The target is a periplasmic heavy metal sensor from Prevotella.

Target sequence: MGLLISLQVWAEDPKGAKPKFDPLKFQAALERFITLEAELTTDEAARFFPVYREMMKRQRAYFEQVRRYRHTDTSDDKACREAIIKSDLIDIQLKKIQQSYHQKFLKILPAGKVLRILKAEERFHRRAFRRAFDKK

Starting minibinder sequence: QRRAALFAALEQAFSMFLQRYIYFSGGEASAEELAEEFLDIVGIDEDELSDESRDFFRHLFSEFFRELDKQ

Structure prediction before any mutation:
Amino acid sequence: MGLLISLQVWAEDPKGAKPKFDPLKFQAALERFITLEAELTTDEAARFFPVYREMMKRQRAYFEQVRRYRHTDTSDDKACREAIIKSDLIDIQLKKIQQSYHQKFLKILPAGKVLRILKAEERFHRRAFRRAFDKK
Amino acid sequence: QRRAALFAALEQAFSMFLQRYIYFSGGEASAEELAEEFLDIVGIDEDELSDESRDFFRHLFSEFFRELDKQ
């Protein structure tokens, strides 16, 4: 599965090396975009982003659990029943985490600023697709 | 139209993938690894895709990385 990728690297110069996804660069780009689009001051960003990262970290454990059920054998009724029930419970927990952290955001920033942050986040992800699609 | 509907569906699936799954990867990933994960999550069997379609998704993620590096 990974052997074909390593063979391609042999042919590349430094500019031709396959780019790799860097989660830290992605997070930094997201935070920079939110800061600009929602017009956060330095103080607002310093208060907001640690709480934002905490939310993402707490959601991470639940998203990892969801992967467990993605490939459930549909011929196994017991496993399917568990996957349905557990996946629904995980989705509920993810929404409860989101709700709890949105309430925390409202305690540290005006509601208009929080809503602009949420809209900027959505635009970032859509913009990422559009820019990649336009360059393909 | 069909092209506009396909674009919107891809945009929504790609955005959902970025919002929910990519943040929780354990580290760096190649464009091929992300394309495979994306196709798996949306339920597309890679074995049923043409070589051109597989290349499209690989290229899409490669361009995503390249655009990310400009920021």

All structures and outcomes here are computed predictions about the binding interface, not measurements.

## Round 1: positions 15, 16 and 24

Given S to V at position 15, M to R at position 16 and F to W at position 24, all in the binder's first helix, the model expects improved binding.

Valine keeps serine's contact with target H125 and also reaches R126. Tryptophan stays against target M56 and R60, trading Q59 and F63 for K57. Neither residue at position 16 makes a lasting contact. Elsewhere, binder Q19 gains a hydrogen bond to target E122, while salt bridges to target R70 disappear. Added nonpolar surface may help, but no single replacement can take the credit. All three enter the working design.

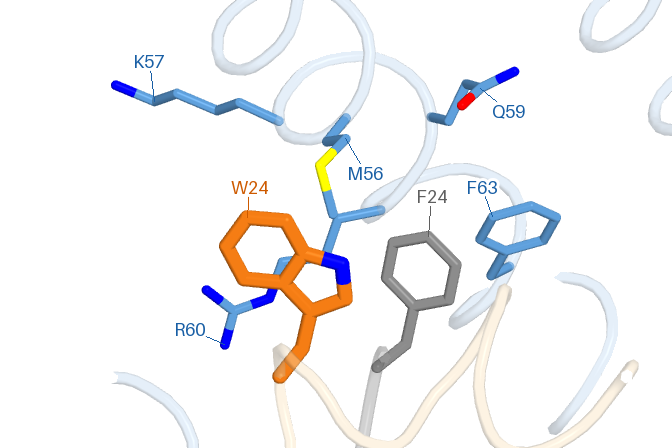
F to W at position 24, with the old side chain gray, the new one orange, and target M56, K57, Q59, R60 and F63 blue. In every panel, a dashed line is a polar contact in that particular model; a bond that most other predictions lack is treated as absent in the text.

## Round 2: position 23

For Y to I at position 23, the predicted consequence is a loss in complex formation.

From the first helix, tyrosine lies against target F26, Q27, L30 and M56 and hydrogen bonds to H125. Isoleucine holds none of these. It is hydrophobic too, but probably too short to reach this patch, and it has no hydroxyl. The working design keeps tyrosine.

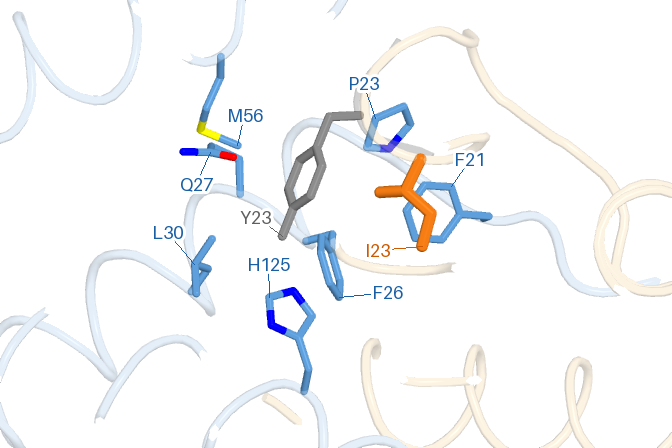
Y to I at position 23, with target F26, Q27, L30, M56 and H125.

## Round 3: position 59

The change from H to Y at position 59 is predicted to hurt binding severely.

This third-helix histidine only grazes target D13, P14 and K136, yet with tyrosine the binder cannot be placed reliably on the target. Such light contacts do not explain so large an effect. Histidine stays.

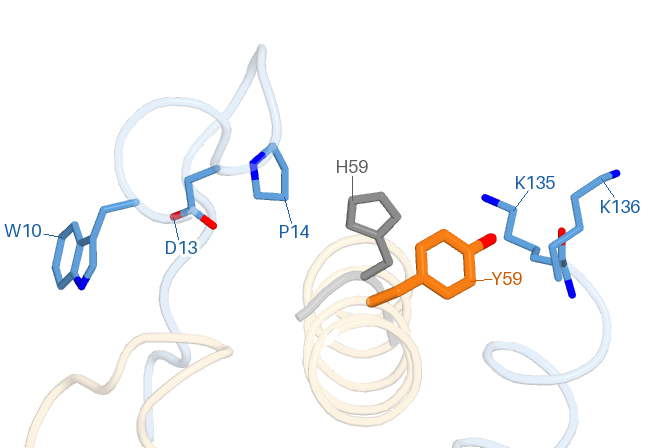
H to Y at position 59, with target W10, D13, P14, K135 and K136.

## Round 4: position 60

By the prediction, L to E at position 60 probably leaves the binder holding the target less tightly.

Leucine, in the third helix, rests on target A132 and F133, whereas glutamate merely brushes K136. The binder shifts, and its L10 loses target F129 and F133. The likely cause is that a carboxylate, which prefers water, suits this nonpolar surface poorly. Leucine is retained.

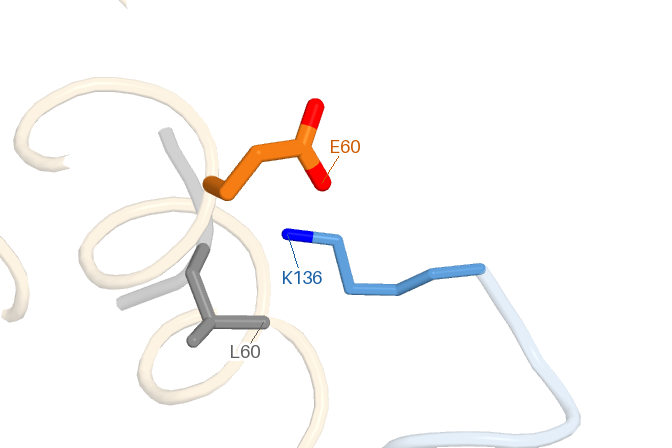
L to E at position 60, with target K136 and the old binder laid onto the new pose.

## Round 5: position 62

When S to N at position 62 is modeled, the complex is essentially unaffected.

This third-helix serine just skims target A17, and asparagine finds no regular partner. There seems little to gain or lose between these small polar residues, and serine stays.

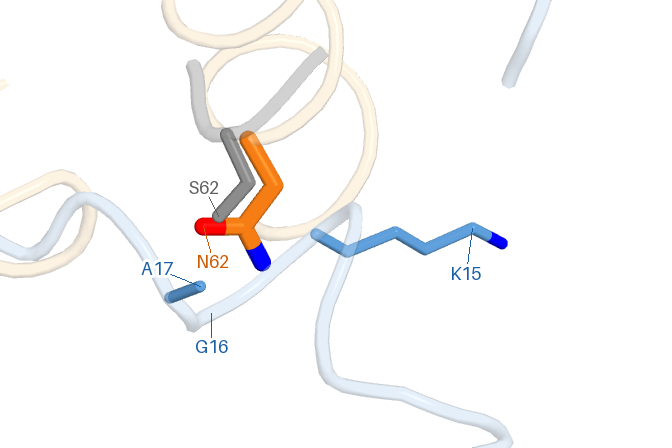
S to N at position 62, with target K15, G16 and A17.

## Round 6: position 29

With A to S at position 29, the model expects better binding.

This residue sits in the loop after the first helix, and its backbone hydrogen bonds to the backbone of target F21 both before and after. Serine's hydroxyl might favor the loop's shape or its exposure to water, but the unchanged contacts do not explain the gain. Serine joins the working design.

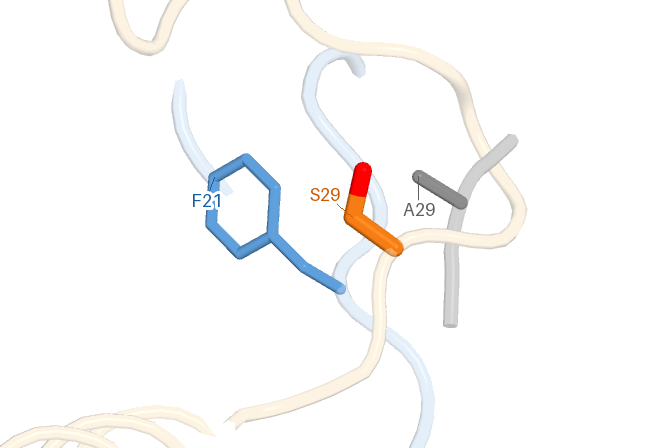
A to S at position 29, with target F21.

## Round 7: position 44

The computed consequence of I to K at position 44 is a large loss in complex formation.

Isoleucine, in the loop after the second helix, has no persistent contact with the target, yet the lysine variant yields no trustworthy arrangement of the complex. Perhaps isoleucine supports the binder's own fold, which a charge would disturb. The replacement is dropped.

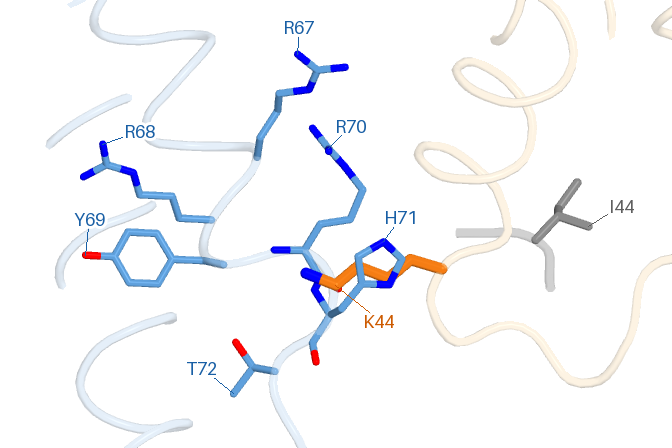
I to K at position 44, laid onto the earlier design's pose, with target R67 through T72.

## Round 8: position 65

The change from F to I at position 65 is predicted to help binding.

Both side chains reach from the third helix to the target loop at P19, K20 and F21. The differences appear elsewhere: binder L18 gains target F26, and binder R66 gains target P19. Binder Y23 moves its hydrogen bond from target H125 to Q27 and loses L30. A smaller hydrophobic residue may let its neighbors settle more comfortably. Isoleucine is carried forward.

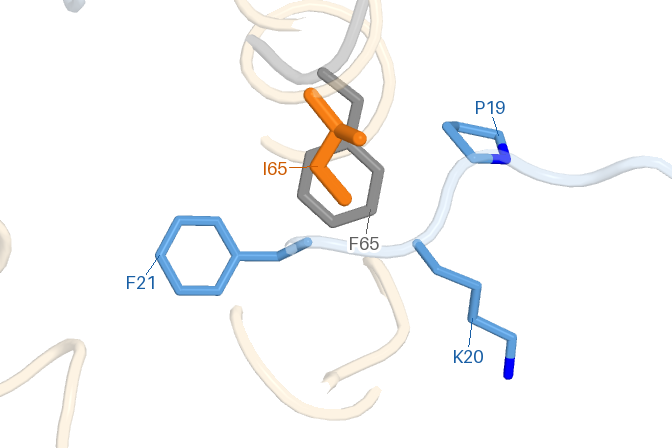
F to I at position 65, with target P19, K20 and F21.

## Round 9: position 66

In the model, R to E at position 66 probably leaves binding about as tight.

Arginine, in the third helix, leans on target P19, which glutamate hardly reaches. Proline has no charge to pair with, which may be why reversing the charge matters so little. Arginine stays.

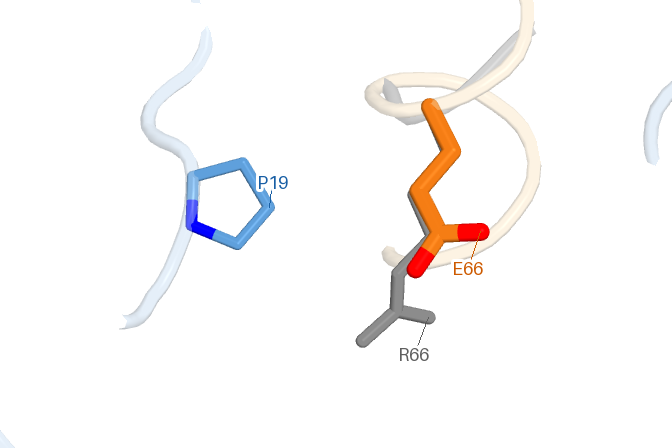
R to E at position 66, with target P19.

## Round 10: position 5

When A to G at position 5 is modeled, the complex is about as stable as before.

Neither residue engages the target from this early part of the first helix. Glycine generally weakens helices, but no clear cost appears here. The working design keeps alanine.

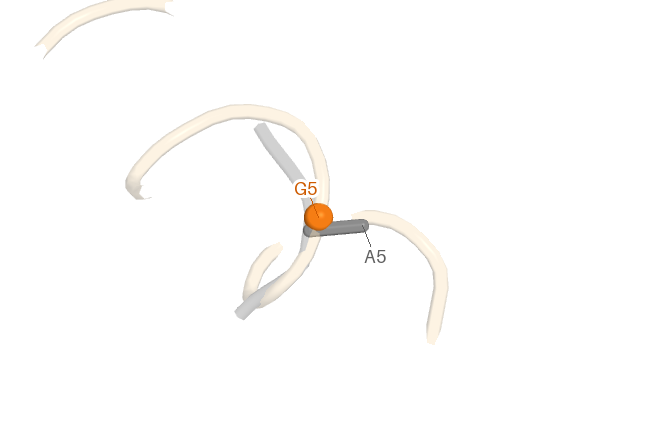
A to G at position 5, with no target residue near enough to draw.

## Round 11: position 69

Given D to W at position 69, the model expects essentially unaltered binding.

Near the end of the third helix, aspartate forms a salt bridge with target K25. Tryptophan instead lies against target P19 and K25 and hydrogen bonds to the backbone of K20, while binder R66 loses target P19. The new contacts plausibly just offset the old. Aspartate remains.

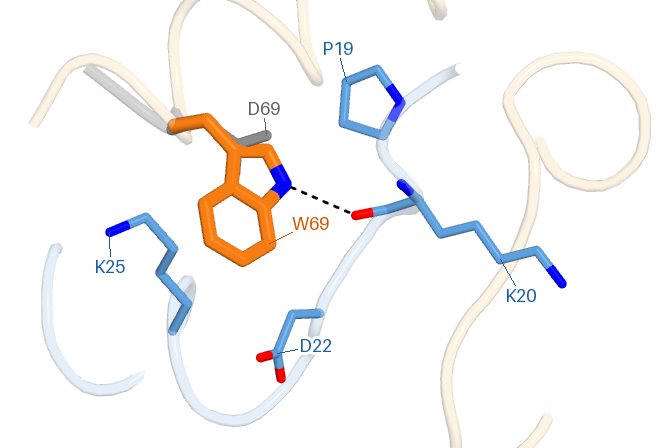
D to W at position 69, with target P19, K20, D22 and K25.

## Round 12: position 70

For K to R at position 70, the prediction is no real difference in complex formation.

Either residue puts a positive charge at the end of the third helix, close to target K135, so any repulsion presumably persists. Lysine stays.

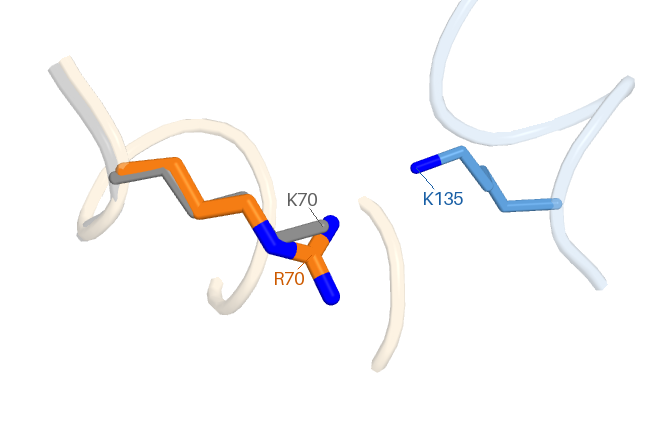
K to R at position 70, with target K135.

## Round 13: positions 24, 27 and 68

Together, W to F at position 24, G to A at position 27 and L to I at position 68 are predicted to be neutral for binding.

Binder W24 by now rests on target E64 and R67, whereas phenylalanine meets M56 and R60. Loop position 27 remains at the fringe of target F21 and P23. In the third helix, isoleucine keeps leucine's contacts with target F21 and F26 and adds K25. Each replacement roughly preserves the chemistry, though opposing effects could also cancel. None is adopted.

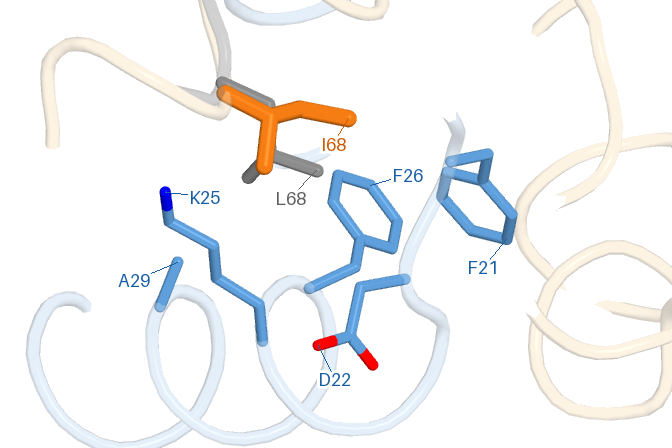
L to I at position 68, with target F21, K25 and F26.

## Round 14: position 37

Going by the model, E to S at position 37 probably leaves the target bound about as tightly.

This second-helix glutamate forms a salt bridge with target R67, which serine scarcely reaches. The bridge may be dispensable because binder D40 pairs with the same arginine. Glutamate is kept.

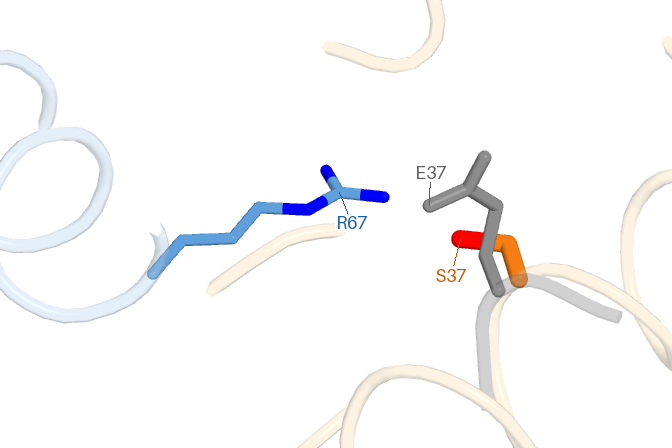
E to S at position 37, with target R67.

## Round 15: positions 11, 24 and 59

When E to F at position 11, W to Y at position 24 and H to Q at position 59 are modeled, the complex is destabilized.

In the first helix, phenylalanine gives up glutamate's salt bridges to target R126 and R130 and lies against H125, R126 and F129, while binder V15 loses target H125 and R126. Tyrosine exchanges target E64 and R67 for M56, Q59, R60 and F63, hydrogen bonding to the M56 backbone. Glutamine keeps target K136 and adds a hydrogen bond to it. The lost charge pairing is a reasonable suspect, but it is not tested alone. The working design is unchanged.

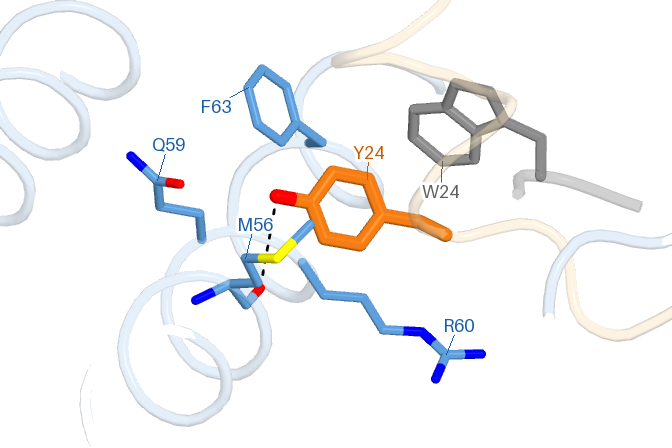
W to Y at position 24, with target M56, Q59, R60 and F63 and the old binder laid onto the new pose.

## Round 16: position 40

With D to E at position 40, the model expects much the same binding.

The longer acid on the second helix keeps the salt bridge to target R67 and loses the hydrogen bond to H71, suggesting that this bond contributes little. Aspartate stays.

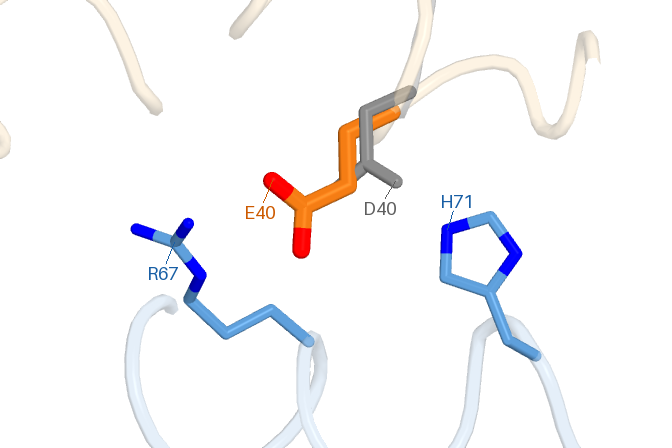
D to E at position 40, with target R67 and H71.

## Round 17: positions 22, 63 and 67

For I to L at position 22, E to P at position 63 and E to V at position 67, the predicted result is a large loss in complex formation.

In the first helix, leucine preserves the contacts with target F21 and F26. In the third, proline keeps target A132 but loses K135 and K136, and valine still touches R131 but forfeits the salt bridges to R131 and K135. Proline also tends to break helices. Distortion and lost charge pairing may both contribute, though their effects cannot be separated. All three replacements are discarded.

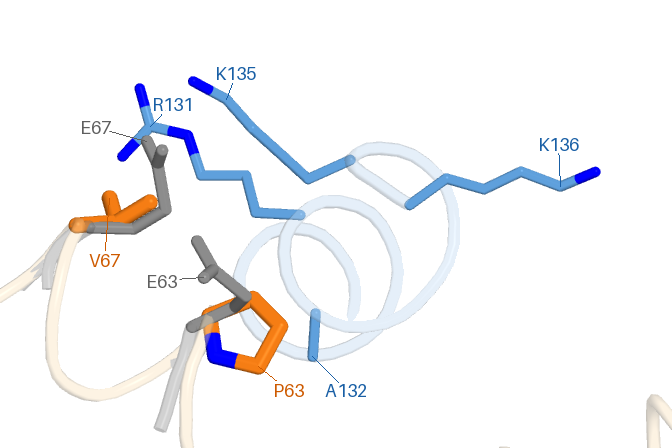
E to P at position 63 and E to V at position 67, with target R131, A132, K135 and K136.

## The final design and what the target favors

The best design is the working design from round 8, predicted to bind far better than the start, with a confidently modeled interface. It carries S to V at position 15, M to R at position 16, F to W at position 24, A to S at position 29 and F to I at position 65.

Final sequence: QRRAALFAALEQAFVRFLQRYIYWSGGESSAEELAEEFLDIVGIDEDELSDESRDFFRHLFSEFIRELDKQ

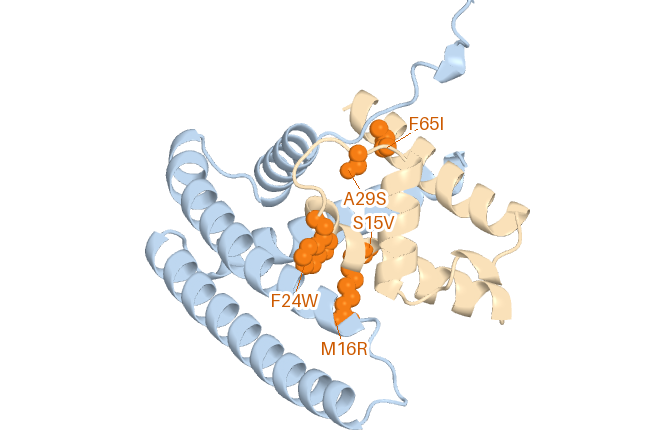
The final complex, with the target pale blue, the binder pale orange and side chains that differ from the start as orange spheres.

The predictions favor hydrophobic side chains over the target's aromatic patches. Binder F7, L10, F14, F56 and L60 cover the region of target F129 and F133, while binder L18, I22, F64, I65 and L68 gather around target F21 and F26. Tyrosine is preferred to isoleucine at position 23, isoleucine to phenylalanine at 65, and serine to alanine at 29, where the backbones pair. Valine at 15, arginine at 16 and tryptophan at 24 are favored as a set.

Acids at binder positions 11, 63 and 67 face the target's basic stretch from R126 to K136 and appear worth keeping, although that evidence comes from combined replacements. Positions 5, 37, 40, 62, 66, 69 and 70 tolerate the replacements tried without benefiting. The predictions argue against glutamate at 60, tyrosine at 59, lysine at 44 and, less certainly, proline within the third helix.